Side-chain swaps in a minibinder for a Thermomonosporaceae ATP-binding protein

The target is an ATP-binding protein from Thermomonosporaceae, or possibly one domain of it.

Target sequence: MGVKAANSGELHMACLAAGTVPGMVRALVEFRLVEWGLAKVADNVLLICGELVTNAVQIARDREIRVRFTREAGAVVLAVWDPSDQMPVVSPVAELTLDDVVPDARALDDGYDDGTGGWGLPLVQALSSECGVRKTEPSGKWVWAAVAC

Starting binder sequence: EIVKYDVSSIEEFIEKIKEYIKDVTGKDVDLELKEYDEDSEDFDEDEVLKLSVSDGSIKDVNIASFTDEDGNENYALSFETDDGKPYYAIAYV

Folding the sequences together gives this model.
Amino acid sequence: MGVKAANSGELHMACLAAGTVPGMVRALVEFRLVEWGLAKVADNVLLICGELVTNAVQIARDREIRVRFTREAGAVVLAVWDPSDQMPVVSPVAELTLDDVVPDARALDDGYDDGTGGWGLPLVQALSSECGVRKTEPSGKWVWAAVAC
Amino acid sequence: EIVKYDVSSIEEFIEKIKEYIKDVTGKDVDLELKEYDEDSEDFDEDEVLKLSVSDGSIKDVNIASFTDEDGNENYALSFETDDGKPYYAIAYV
């Protein structure tokens, strides 16, 4: 169905990754949602946006990233490109136990691995109707999420 | 809050941003626009832009290209002052 994605109101953004970029992308995505009359899904889309863009900025510091935000029949799709081949993983982190007594237990080992750079996007999976990763050539990937509307 | 400009070029946008920075900080800064060119990568997409700033009172200066609703290329910019407050601007060309 999503044949009409290119240049028909699509947001496509490109920049170097920096600390202010998540806020910039949030603002642009929010403007586009208002223009599309999709305020009812804005909270979920903007939360997903923050996760995707922040992860890309963390991976690709000072390198190119790109954002695409498209409207399809019945959904919006947000995708963030970064130049890293490192793939995201879902981590059932939050096994918080004793946050007040022992400060040593940064016990997020399930999602963390020095050899592989473990990281996950549990909020994106929880809030999206569908999400995934698409590799690009010669390197890099799009991490994307769709939100039904 | 995002400040919006109508400009005829990215160079005019950068001049507007120098004025904005002066309004906020009281300081004259020099901004230099450069093309970002990654080694080894073959891109047929738009080039990514980089701004260099001459004054340490401004940090995290970043410029982005983006498409408006009609598919035209426009620009967004952010900067952060020493106190950590972010500022954002958009240029319609």

Every structure described here, and every gain, loss or lack of change, is a computed prediction rather than a measurement.

The first step, E38D+N62L+A76H, gives a large predicted loss. In the starting binder, loop residue Glu38 forms a salt bridge with target Arg63, strand residue Asn62 hydrogen-bonds to the backbone of target Leu16, and Ala76 rests against target Met24. The variant cannot be placed reliably on the target. A shorter acid, a lost hydrogen-bonding group or crowding by histidine could each contribute. The starting design remains the current lead.

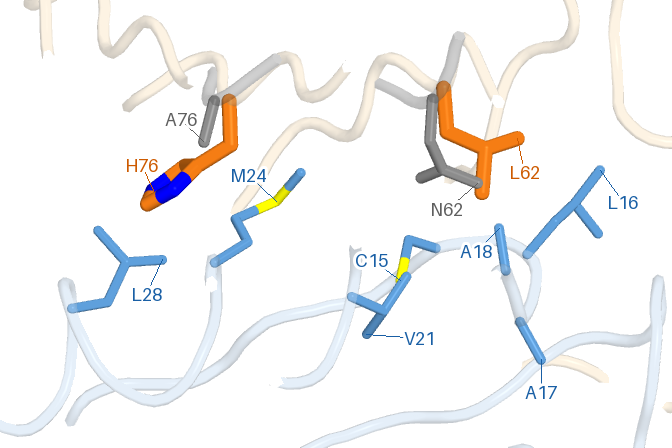
N62L and A76H are overlaid on the earlier pose near target Leu16, Ala18 and Met24, with old side chains in gray, new ones in orange and target residues in blue. Here and below, any dashes link polar atoms that lie close in one sampled model; the text goes by what most predictions agree on, which may be fewer bonds.

A64D alone also brings a large predicted loss. Binder Ala64 lies on the same strand as Asn62, against target Met13 and Cys15, and with aspartate there no dependable binding arrangement emerges. The likely reason is that a larger, charged group must shed its water to enter a snug, nonpolar site. Alanine stays.

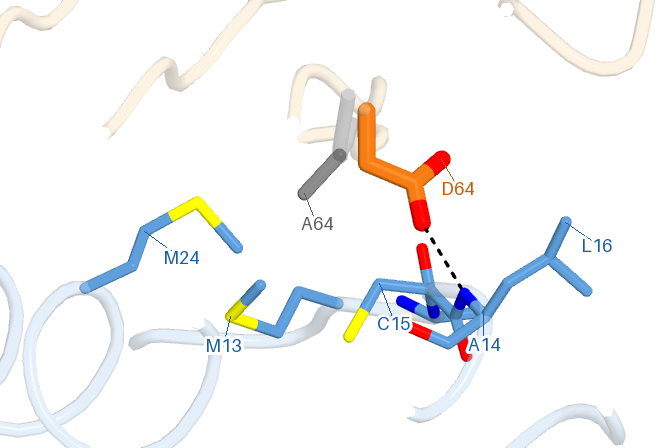
A64D is shown beside target Met13, Cys15 and Met24.

With T67K+E69Y, the predicted loss is again large. Binder Thr67 hydrogen-bonds to the backbone of target Glu10 and His12 and to target Arg32, whereas lysine only grazes His12. Binder Glu69, whose backbone pairs with target Gly9, becomes a tyrosine lying against target Asn7 and Ser8. Disrupted hydrogen bonding at this end of the strand is a plausible cause, though either swap could be responsible. Both are dropped.

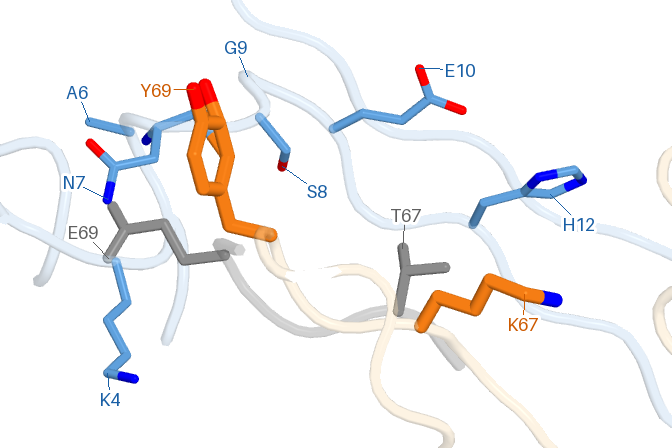
T67K and E69Y appear with target Asn7, Ser8, Gly9, Glu10 and His12.

The next step, E41S, yields a predicted gain. This binder loop position exchanges a contact with target Pro138 for one with target Trp81. A small, uncharged side chain may let the acidic loop settle more comfortably against the target. The variant becomes the current lead.

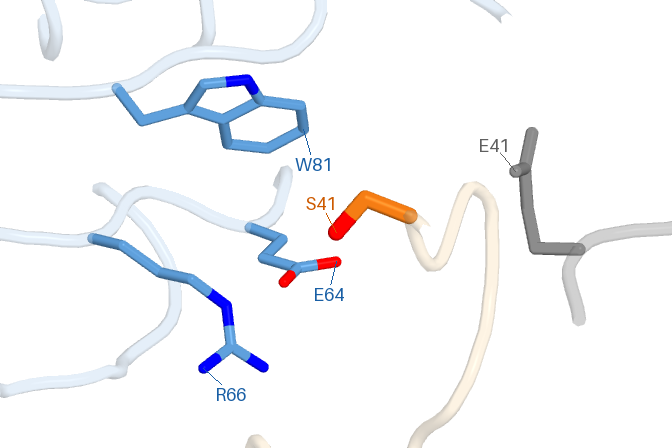
E41S is shown near target Glu64, Arg66 and Trp81, with the previous binder superimposed on the new pose.

T25I+D46L adds a further predicted gain. Binder position 25, in a helix, makes no lasting target contact before or after. In the loop, Leu46 keeps the backbone hydrogen bond that Asp46 makes to target Arg66 and also nestles against target His12 and Met13. That added nonpolar contact is the more evident explanation, although an effect of Ile25 on the binder's fold cannot be excluded. Both swaps are carried forward.

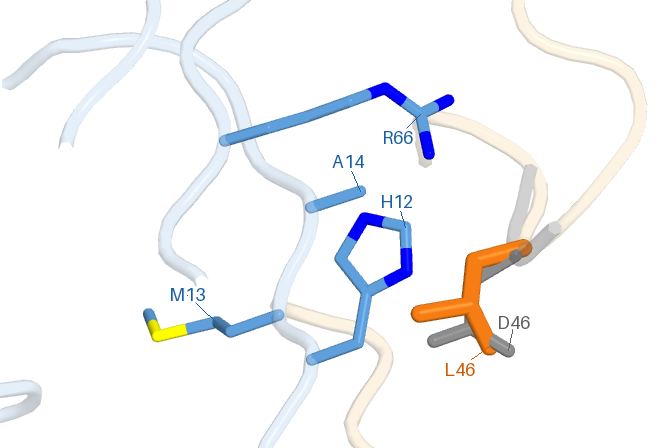
D46L is shown among target His12, Met13, Ala14 and Arg66.

N62D+L77M leaves the prediction essentially unchanged. Binder Asp62 hydrogen-bonds to target Thr20 instead of the Leu16 backbone, while strand position 77 only brushes target Met24 with either side chain. One polar contact seems to stand in for another, and the current lead is retained.

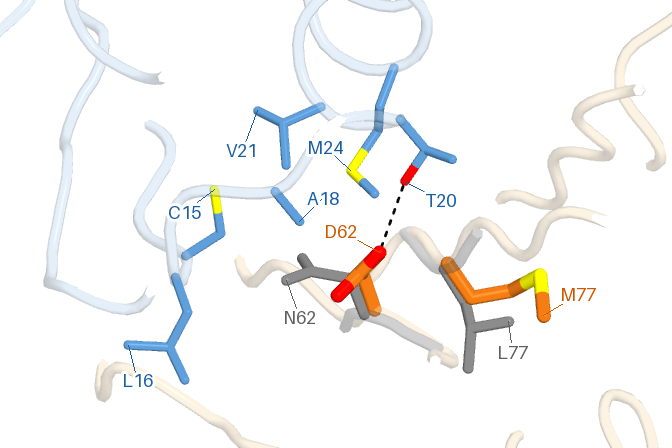
N62D and L77M appear near target Leu16, Thr20 and Met24.

A predicted gain follows from E47P+N62S+E69I. Binder Glu69 sits close to target Glu35, a like charge; isoleucine removes that repulsion and lies against both Glu35 and target Arg32. Binder Ser62 preserves the hydrogen bond to the Leu16 backbone, and Pro47 hardly reaches the target, though it may stiffen its loop. Elsewhere, binder Asp39 gains a salt bridge with target Arg63. Charge relief is a reasonable explanation, but no swap is tested alone. All three enter the current lead.

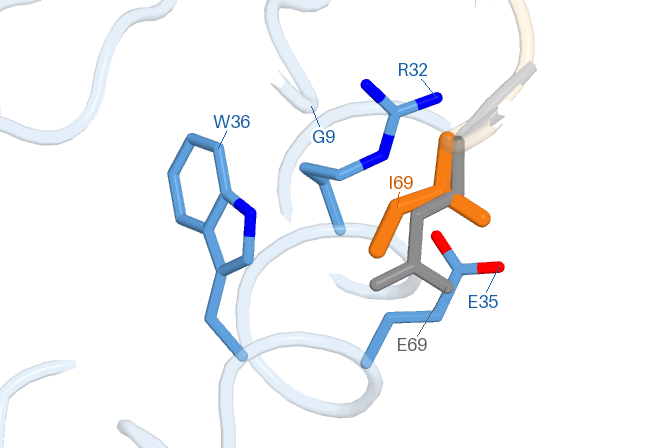
E69I is shown with target Arg32, Glu35 and Trp36.

S62I+D68W+L77Y produces a large predicted loss. Binder Ile62 touches a nonpolar patch that includes target Leu16, Val21 and Met24, but gives up the hydrogen bond to the Leu16 backbone. Trp68 extends from the same binder strand to target Leu11, Leu28 and Arg32, while Tyr77 remains peripheral. Added contact is evidently not enough, perhaps because the bulk strains the fit or leaves a target backbone group without a partner. The swaps are discarded.

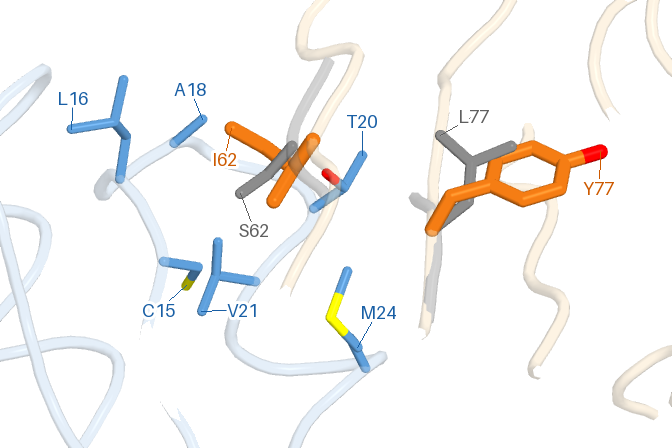
S62I and L77Y appear beside target Cys15, Leu16, Val21 and Met24.

D42R+V48A is neutral in the prediction. In the binder loop, Arg42 reaches target Trp81 and Pro138 and hydrogen-bonds to target Ser139, where aspartate has only a marginal presence. However, Ala48 loses valine's contacts with target Cys15 and Leu16, and binder Ser41 lets go of target Glu64 and Trp81. These effects may cancel, and neither swap is kept.

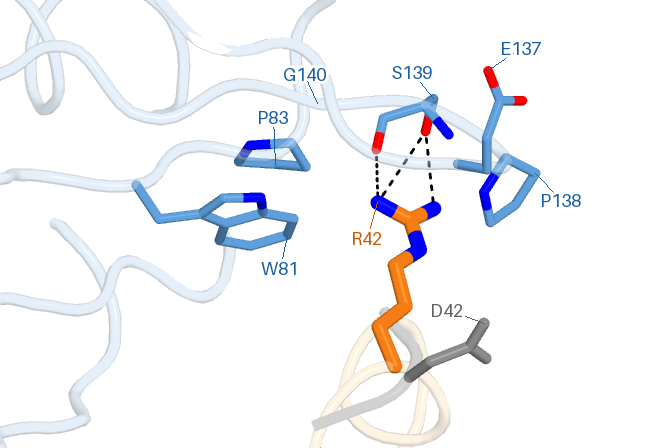
D42R is shown with target Trp81, Pro138 and Ser139.

S40A makes no appreciable predicted difference. Binder Ser40 has no persistent target partner, and alanine merely skims target Pro138, so this loop position appears to contribute little. Serine stays.

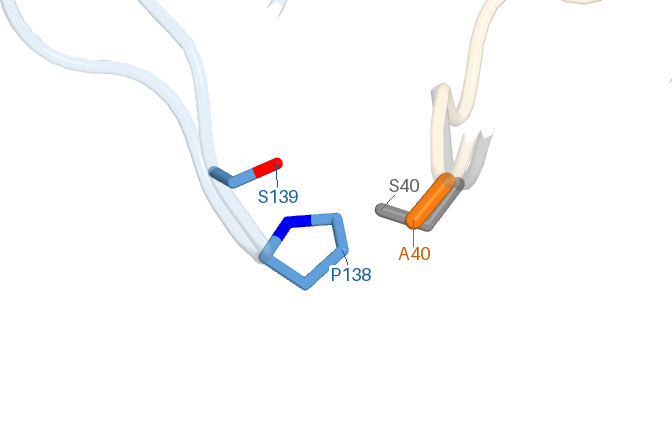
S40A is shown near target Pro138 and Ser139.

Neither a predicted gain nor a loss comes from K4R+K50R. Both swaps preserve a positive charge on a binder strand. Arg50 leans on target Leu16 as lysine does, while Arg4 loses the contact with target Phe31. The Asp39 salt bridge to target Arg63 also disappears, suggesting that these contacts are dispensable. The current lead stands.

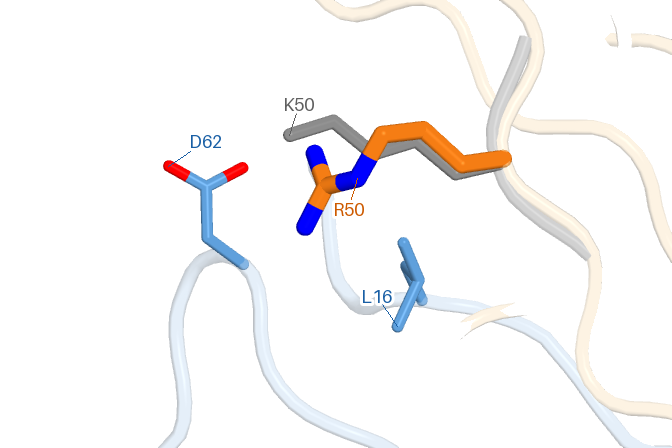
K50R appears with target Leu16 and Asp62.

For D60N+Y88F, the prediction stays level. Binder loop residue Asn60 loses aspartate's salt bridge with target Arg61, but keeps its backbone hydrogen bond to target Thr20 and adds one to the backbone of target Gly19. On a binder strand, Phe88 covers target Gly23 and Met24 just as tyrosine does, so the ring probably matters more than the hydroxyl. Neither swap is adopted.

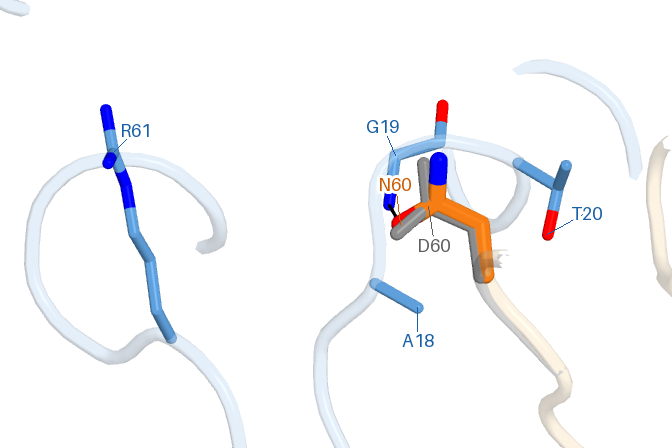
D60N is shown beside target Gly19, Thr20 and Arg61.

K4I+D42R+V48R likewise brings no clear predicted change. Binder Ile4 maintains the contact with target Phe31, and Arg42 again finds target Trp81 and Ser139. Binder Arg48 abandons valine's contacts and approaches the like charge of target Arg66. That penalty may offset any benefit from Arg42, but the combination cannot show this. The current lead is unchanged.

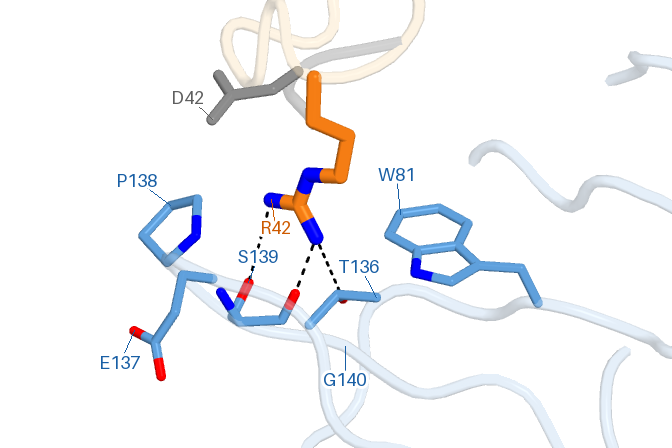
D42R appears with target Trp81, Glu137, Pro138 and Ser139.

The predicted effect of I2F+L46I+D68G is negligible. Binder Phe2 meets target Ala27 and Phe31, as isoleucine does. Ile46 retains target His12 and the backbone bond to Arg66 while losing Met13, and Gly68 is as marginal to the interface as aspartate. Positions 2 and 46 seem to accept more than one hydrophobic shape. The swaps are set aside.

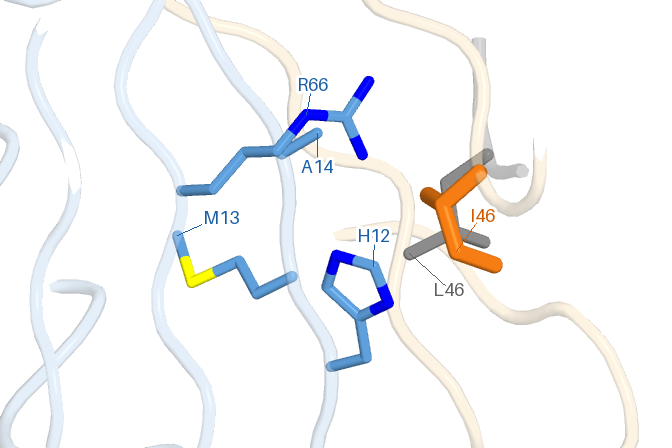
L46I is shown among target His12, Met13, Ala14 and Arg66.

D39E+E45D+S65T comes out even with the current lead in the prediction. In the binder loop, Glu39 keeps the salt bridge to target Arg63 but nears the like charge of target Glu64, while Asp45 keeps a hydrogen bond to target His12 and forms a salt bridge with Arg66. Binder Thr65 preserves the pairing with target Ala14, as expected for a bond between backbones. None is carried forward.

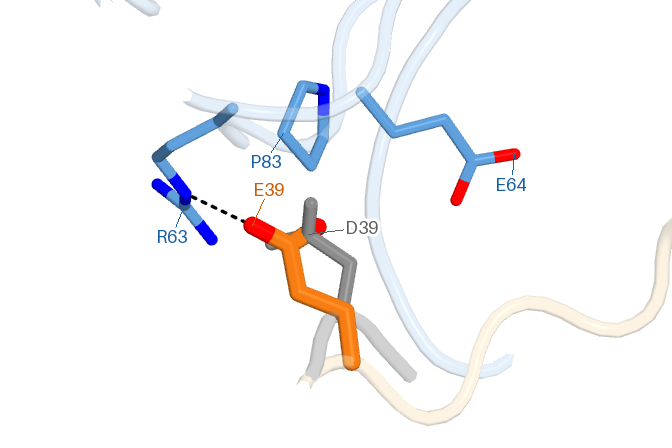
D39E is shown near target Arg63, Glu64 and Pro83.

D39G gives no meaningful predicted change. Glycine removes the binder's contact and salt bridge from this position to target Arg63, so the ion pair appears to be worth little, as is common for charges exposed to water. Aspartate is retained.

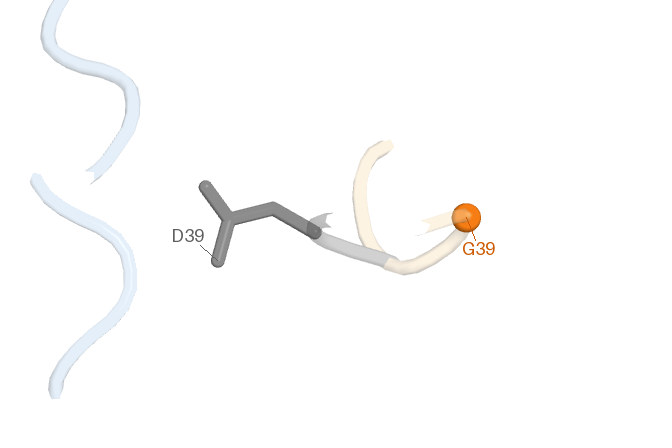
D39G is shown with the previous binder superimposed on the new pose and no target residue close enough to draw.

The best design overall carries T25I+E41S+D46L+E47P+N62S+E69I. It represents a large predicted gain over the start, and its interface is modelled with confidence.

Final binder sequence: EIVKYDVSSIEEFIEKIKEYIKDVIGKDVDLELKEYDEDSSDFDELPVLKLSVSDGSIKDVSIASFTDIDGNENYALSFETDDGKPYYAIAYV

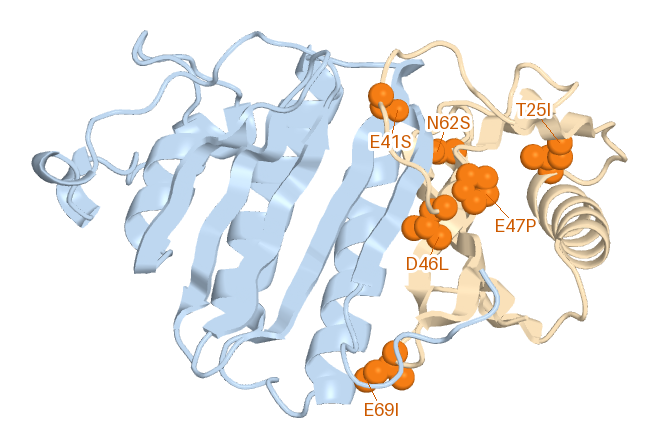
The final complex shows the target in pale blue, the binder in pale orange and the side chains that differ from the start as orange spheres.

The predictions favor a binder whose strand pairs with the target's strand, through backbone hydrogen bonds from binder Ser65 and Thr67 to target Ala14 and His12. Alongside that pairing, binder Ala64, Phe66, Ala76, Tyr88 and Ile90 provide nonpolar cover for a target surface formed by Leu11, Met13, Met24, Leu28 and Phe31. Phe66 and Ile90 are never varied, so their importance is inferred from contacts alone.

Binder position 64 is best kept small and nonpolar, with aspartate the clearest thing to avoid. Position 62 appears to want a compact hydrogen-bonding side chain: serine, asparagine and aspartate are all accommodated, whereas leucine and isoleucine occur only in combinations with large predicted losses. The same qualified evidence argues for keeping Thr67 and avoiding bulky rings at 68 and 76.

Around this core, the predictions favor serine over glutamate at binder position 41, an aliphatic side chain at 46 against target His12, and isoleucine in place of an acid at 69 beside target Glu35. Peripheral salt bridges to target Arg61 and Arg63 appear optional, and extra contacts offer no assured gain if they come at the expense of the strand's close fit and hydrogen bonds.